# Substitutions in an antibody Fv directed at a Paenibacillus dehydrogenase

The starting design was a 234-residue antibody Fv, modelled against the helices and strands of a Paenibacillus dehydrogenase sequence that may represent a single domain. All structures and binding changes described here were computed, not measured.

Target sequence: MPRISYEEAKAKYQLWNEAEDAIATGKAYSIAGRSLTRADMDTVLMMKRKYGRIVDAYENGGRRRSRTSGFYPVDR

Starting design: VH: QVQLVQSGAEVKKPGASVKVSCKASGYKIYLTELHWVRQAPGQGLEWMGYINPPFEEIKYHQNFKDRVTMTRDTSISTAYMELSRLRSDDTAVYYCARGRSSRSIDRAIVYWGQGTTVTVSS VL: DIVMSQSPSSLSASVGDRVTITCKSSQSLYDSIYGKNLLAWYQQKPGKSPKLLIYWASSLESGVPDRFSGSGSGTDFTLTISSLQPEDFATYYCQQSYSGYTFGQGTKLEIK

Predicted structure:
């Protein structure tokens, strides 16, 4: 399980996604008192991906596929 | 509304540690930075550092970097500042304080806790 | 580190006076990204937490009386109280947030 809650991961993903959108259009953006510009795009994308993976872990982990617990058609 | 409510006064001996808590309400503590600022009797304000959850960053002022630890427990909306190896000149009021919002660009420190008096005496 | 120097260290004044307090930084506080000086002013009364008055050197915080104003740019900044009131006797701090966070040493404003 990830170390932060689903709620936290989603909220942070949204912040970094908004940062990407703003910077891509040449707008200034700030998160928690720190300014971001186009020069910070690598950092923005890294953080967006990080929280995106955490969100995916919660959503996939919460929806278990029944491959091991159900009957499947057998491929011969 | 945003509120920051700090733990009560502490009396410590030199060499001990103190851990001050800051309970936040009216916002999610993982969305913006939280500062710790202290003030010795009759003296000015001294920035100790901050925890910045969106950046996963903790920054300590050089004067405290080897003695201070700042943490948070999101499940109870509480932040902590722990100062170790206390000396008499650590006697001060310790404040937690928050910036305006997760999107603010002014870097002003807007919301302040009520302060926690820590007295270090032999 | 950016050094913040306030002047004067203390000041005596009467109700109704115009008061100015200066703050000087060792480096420019101008942030070219937002076109603002990252300088704030705080008021603190004995036994109380600091209260934000001014941000961006000259922007008045919501709920702060308009007798308070801030001015200056780069390295030189001024807080002005245009007509001093009894509740304004306090200690005032400037604070930079351009590189780290540093407060000035404070200016104590006392009743004459």
């Amino acid at each position: 399980m990830p170390r932060i809650s689903y709620e936290e991961a989603k909220a942070k993903y949204q912040l970094w996604n908004e940062a990407e959108d703003a910077i891509a259009t040449g707008k200034a953006y700030s998160i928690a008192g720190r300014s971001l510009t186009r020069a910070d795009m690598d950092t923005v994308l890294m953080m967006k991906r990080k929280y995106g993976r955490i969100v995916d872990a919660y959503e996939n982990g919460g929806r278990r596929r029944s491959r091991t617990s159900g009957f499947y058609p057998v491929d011969r | 509304q945003v509120q920051l409510v700090q733990s009560g006064a502490e009396v410590k001996k030199p060499g001990a540690s103190v851990k001050v808590s800051c309970k936040a309400s009216g916002y999610k503590i993982y969305l913006t930075e939280l500062h710790w600022v202290r003030q010795a009797p009759g003296q000015g304000l001294e920035w100790m550092g901050y925890i910045n959850p969106p950046f996963e960053e903790i920054k300590y002022h050089q004067n405290f970097k080897d003695r201070v630890t700042m943490t948070r427990d999101t499940s109870i909306s509480t932040a902590y500042m722990e100062l170790s190896r206390l000396r008499s000149d650590d006697t001060a009021v310790y404040y937690c304080a928050r910036g305006r919002s997760s999107r603010s660009i002014d870097r002003a420190i807007v919301y302040w806790g009520q302060g926690t008096t820590v007295t270090v005496s032999s | 580190d950016i050094v913040m120097s306030q002047s004067p260290s203390s000041l005596s004044a009467s109700v109704g006076d115009r008061v100015t307090i200066t703050c000087k930084s060792s480096q420019s506080l101008y942030d070219s990204i937002y076109g603002k000086n990252l300088l704030a002013w705080y008021q603190q009364k004995p036994g109380k937490s600091p209260k934000l008055l001014i941000y961006w050197a000259s922007s008045l915080e919501s709920g702060v009386p308009d007798r308070f104003s801030g001015s200056g740019s780069g390295t030189d900044f001024t807080l002005t109280i245009s007509s001093l009131q009894p509740e304004d006797f306090a200690t005032y701090y400037c604070q930079q947030s351009y590189s780290g966070y540093t407060f000035g040493q404070g200016t104590k404003l006392e009743i004459k």

Numbering is sequential along each chain, with binder residues marked heavy or light. In CDR-H2, heavy P54 and F55 lay against a hydrophobic patch around target I31, while heavy E56 and E57 paired with target K50 and R34, respectively. CDR-H3 ran along target Y29 to S35, and CDR-H1 met the helix carrying target E7 and E8. Light I33 and Y34 reached target T37, A28 and Y29.

## 1. Heavy P54N

The heavy P54N variant was predicted to bind less tightly than the starting design, which remained the baseline. In CDR-H2, the proline had packed against target I31 and A32, with a backbone hydrogen bond to target W16. Asparagine contacted target L15 and I31 but lost that bond. Although new contacts formed elsewhere, heavy N52 lost its hydrogen bond to target A32, and heavy R72 its salt bridge to target E8. The rigid ring probably held the loop in a shape suited to this surface.

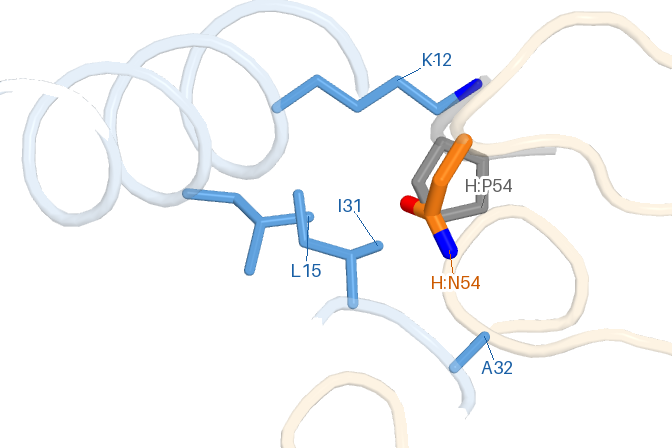
Heavy P54N, with the old side chain in gray, the new one in orange, and target K12, L15, I31 and A32 in blue. Dashes in these pictures mark polar contacts in a single prediction; the text counts only contacts that most of the models share.

## 2. Heavy F55G

With heavy F55G, predicted affinity fell sharply, and the baseline was kept. The phenylalanine had rested against target W16, I31, R34 and L36, whereas the glycine variant could not be placed reliably on the target. Removing the ring probably left this largely nonpolar patch uncovered and may also have loosened CDR-H2.

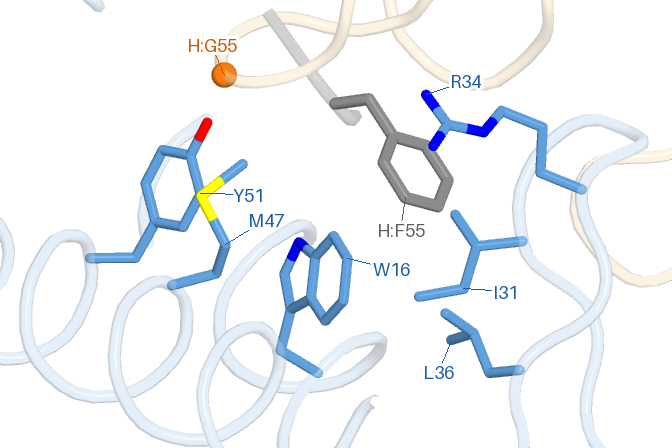
Heavy F55G, laid onto the baseline pose, with target W16, I31, R34 and L36.

## 3. Heavy E56R

When introduced into CDR-H2, heavy E56R severely impaired modelled binding and was not retained. Glutamate had packed against target K50 and Y51, forming a salt bridge with the lysine and a hydrogen bond with the tyrosine. No dependable complex emerged with arginine. The charge reversal plausibly turned attraction to target K50 into repulsion.

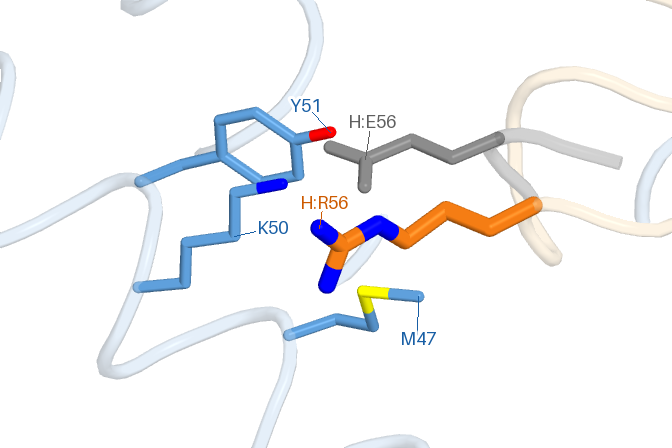
Heavy E56R with target M47, K50 and Y51.

## 4. Heavy Y30D

As a result of heavy Y30D, much of the predicted affinity was lost, and the baseline stood. This CDR-H1 tyrosine had lain against target E8, while the variant's binding geometry was uncertain. Aspartate removed a broad packing surface and probably brought an unfavorable negative charge close to target E7 and E8.

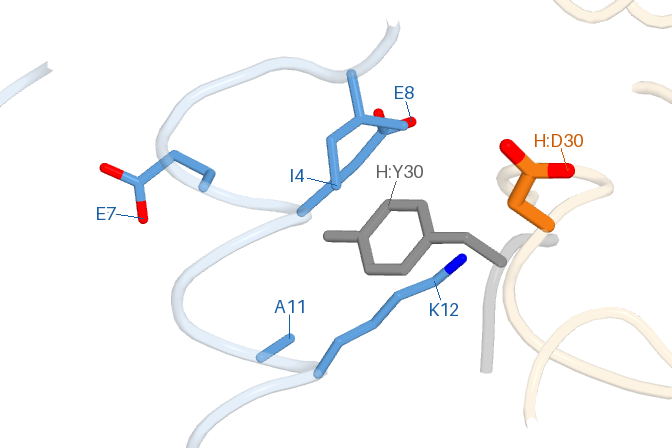
Heavy Y30D with target E7, E8, A11 and K12.

## 5. Heavy E33K

Judged against the baseline, heavy E33K conferred greatly diminished binding in the prediction and was dropped. The CDR-H1 glutamate had only grazed target A32 and G33, and the variant had no trustworthy pose, so the contacts did not explain the size of the loss. A positive charge may have been poorly tolerated near target R34.

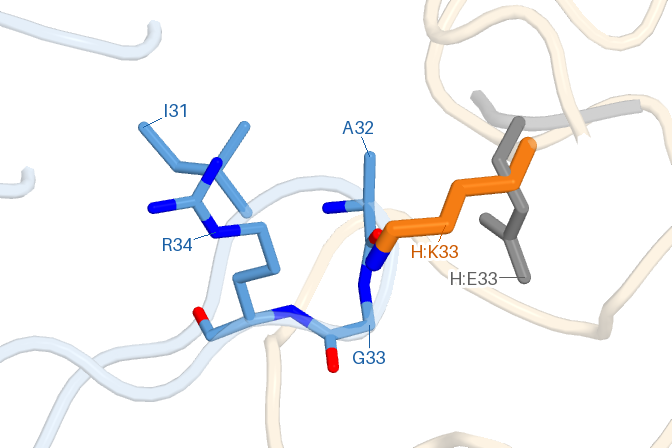
Heavy E33K, laid onto the baseline pose, with target A32, G33 and R34.

## 6. Heavy F55W

The heavy F55W variant was expected to bind more tightly and became the baseline. Tryptophan preserved the packing against target W16, I31, R34 and L36 and added a hydrogen bond to the backbone of target I31. Its indole offers a larger aromatic face and an NH donor that phenylalanine lacks, and either could have contributed.

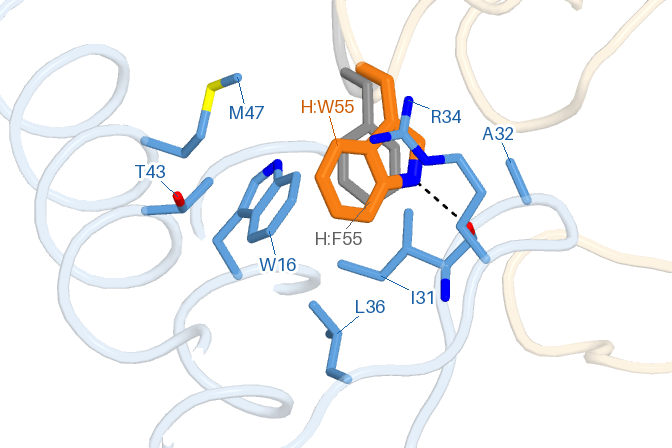
Heavy F55W with target W16, I31, R34 and L36.

## 7. Heavy S102E

When the binder carried heavy S102E, its computed affinity held roughly steady, and serine was kept. At this CDR-H3 position, both residues packed against target L15 and formed a backbone-to-backbone hydrogen bond with target A32. That bond requires no particular side chain, which may explain the tolerance.

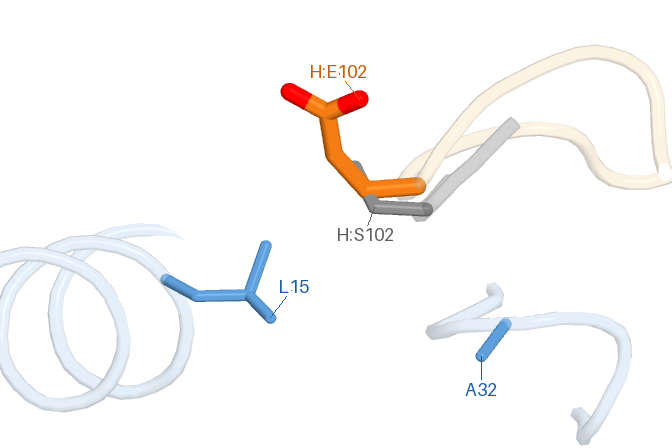
Heavy S102E with target L15 and A32.

## 8. Heavy E33L

Introduced into CDR-H1, heavy E33L had little effect on predicted binding and was not carried forward. Leucine packed against target A32, which glutamate had only brushed, and heavy L31 gained contact with target A11. The negative charge thus appeared dispensable, suggesting that the earlier penalty at this position arose from adding lysine more than from removing glutamate.

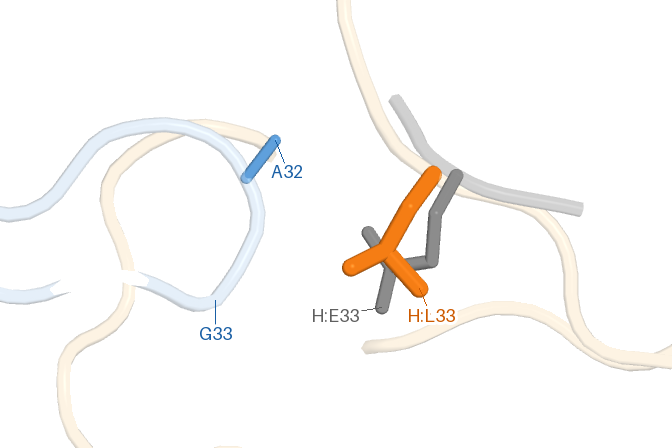
Heavy E33L with target A32 and G33.

## 9. Light I33A

Following light I33A, modelled affinity was neither appreciably gained nor lost, leaving the baseline unchanged. The CDR-L1 isoleucine had packed against target T37, whereas alanine scarcely reached target S35. Light Y34 also lost its contacts with target A28 and Y29, and heavy S104 its backbone hydrogen bond to target S30. These interactions apparently contributed little on balance.

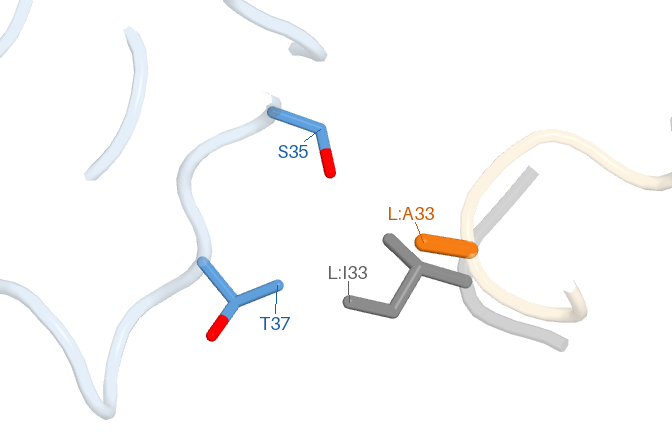
Light I33A with target S35 and T37.

## 10. Heavy R103T

Relative to the baseline, heavy R103T conferred improved predicted binding and was carried forward alongside heavy F55W. The CDR-H3 arginine had packed against target L15 and Y29 and formed a salt bridge with target E18. Threonine kept only the contact with target Y29, so the contacts did not account for the gain. Possibly the cost of ordering and desolvating a long, charged side chain had outweighed its interactions.

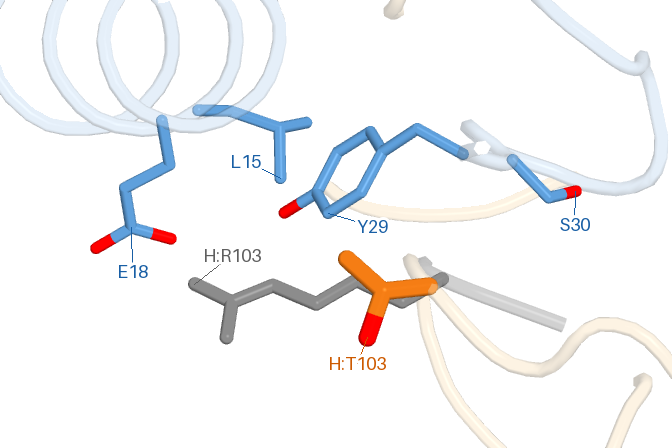
Heavy R103T with target L15, E18 and Y29.

## 11. Heavy I105P

The heavy I105P variant was predicted to bind more tightly than the baseline and replaced it. Isoleucine had packed against target S30, which proline only skimmed. Meanwhile, light Y34 gained a hydrogen bond to the backbone of target S30, and packing against target S35 passed from light Y34 to light I33. Proline restricts backbone motion, so the benefit may have come from shaping CDR-H3 and adjusting how the light chain sat.

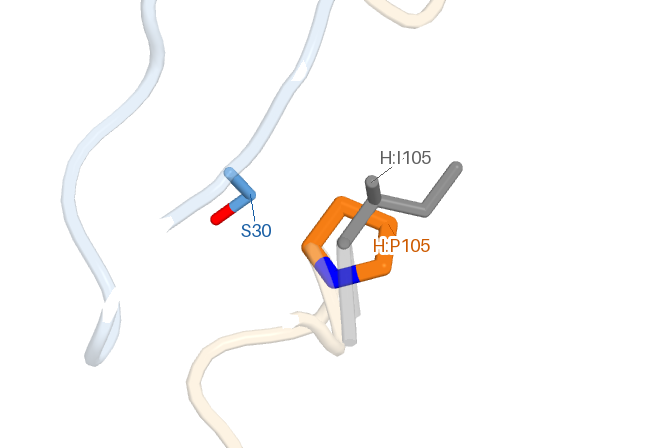
Heavy I105P with target S30.

## 12. Heavy W55S

With heavy W55S in the binder, expected affinity fell steeply, and tryptophan stayed. The indole had covered target W16, I31, R34 and L36 and bonded to the target backbone, but the serine variant yielded no credible placement. Together with the glycine result, this suggested that the patch needed a large nonpolar surface, for which a small hydrogen-bond donor was no replacement.

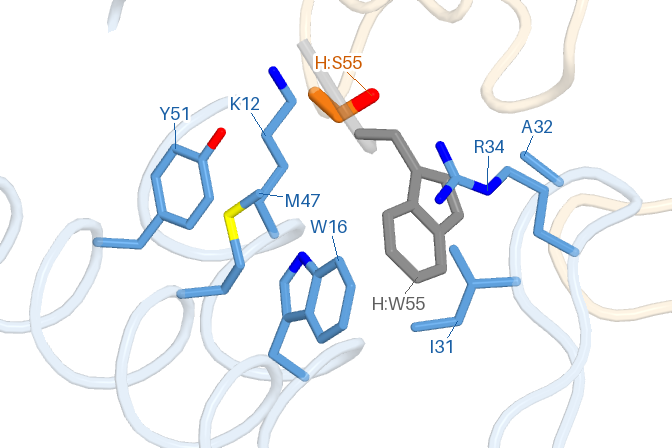
Heavy W55S, laid onto the baseline pose, with target W16, I31 and R34.

## 13. Heavy R107K

When placed in CDR-H3, heavy R107K left computed binding about the same and was not adopted. Lysine preserved arginine's packing against target G33 and its hydrogen bond to that residue's backbone, but not the bond to target S35. Heavy S104 lost its hydrogen bond to target S30, while light Y34 gained one. Either long, basic side chain seemed adequate here.

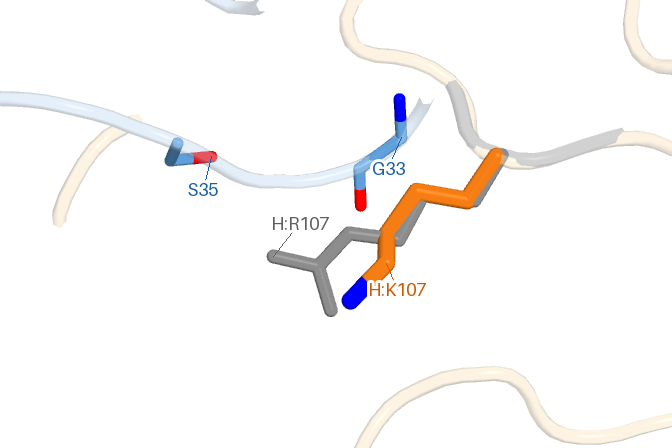
Heavy R107K with target G33 and S35.

## 14. Heavy T32I

As a result of heavy T32I, predicted affinity showed no clear gain or loss, and the baseline was retained. Threonine and isoleucine both made only marginal contact with target A32. The added hydrophobic bulk in CDR-H1 apparently found little target surface to cover.

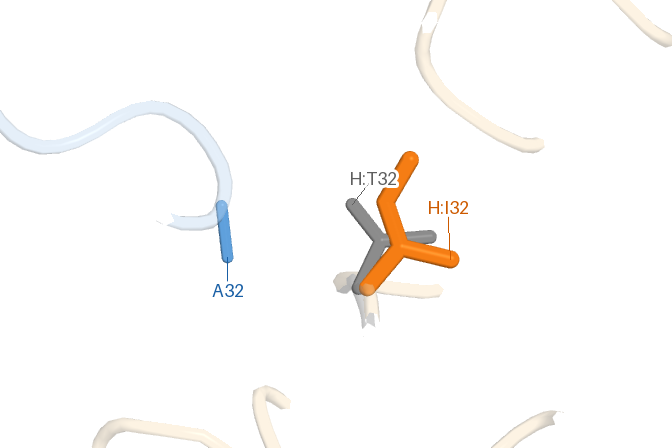
Heavy T32I with target A32.

## 15. Heavy S104L

Compared with the baseline, heavy S104L conferred diminished modelled binding and was set aside. Serine's backbone hydrogen bond to target S30 gave way to a glancing contact. Heavy R107 and light I33 lost their contacts with target S35, and light Y34 its bond to the backbone of target S30. The serine's bond had disappeared in other variants without penalty, so wider disturbance around CDR-H3 by the bulkier leucine was the likelier cause.

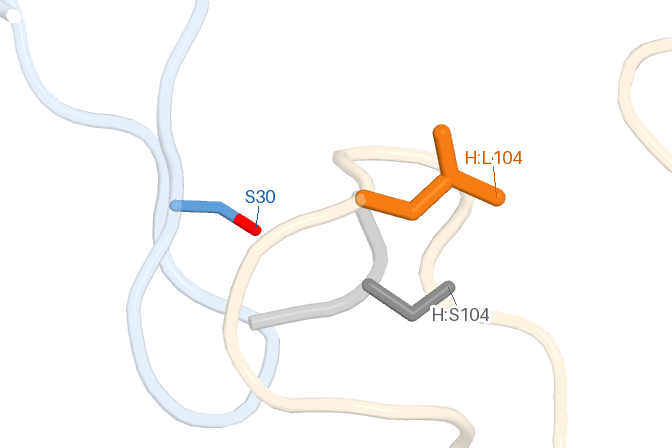
Heavy S104L with target S30.

## The final design

The best design combined heavy F55W, R103T and I105P. It was predicted to bind far better than the starting design, and its interface was modelled with confidence.

Final sequence: VH: QVQLVQSGAEVKKPGASVKVSCKASGYKIYLTELHWVRQAPGQGLEWMGYINPPWEEIKYHQNFKDRVTMTRDTSISTAYMELSRLRSDDTAVYYCARGRSSTSPDRAIVYWGQGTTVTVSS VL: DIVMSQSPSSLSASVGDRVTITCKSSQSLYDSIYGKNLLAWYQQKPGKSPKLLIYWASSLESGVPDRFSGSGSGTDFTLTISSLQPEDFATYYCQQSYSGYTFGQGTKLEIK

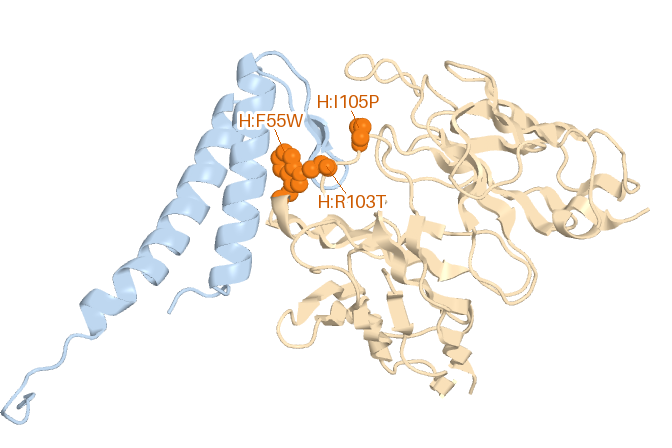
The final complex, with the target in pale blue, the binder in pale orange, and the side chains of heavy W55, T103 and P105 as orange spheres.

## What the target wants from a binder

The predictions favored an interface anchored by CDR-H2. Heavy position 55 needed a large aromatic side chain against target W16, I31, R34 and L36, and tryptophan was the best tested. Proline was preferred at heavy 54, glutamate at heavy 56 opposite target K50, and tyrosine at heavy 30 in CDR-H1, although each was compared with only one alternative.

Along the target strand, CDR-H3 fared best with compact residues: threonine at heavy 103, serine at heavy 104 and proline at heavy 105. Heavy 32, 102 and 107 and light 33 tolerated the substitutions tried. The predictions argued against small residues at heavy 55, asparagine at heavy 54, positive charge at heavy 33 or 56, aspartate at heavy 30, and added bulk at heavy 104.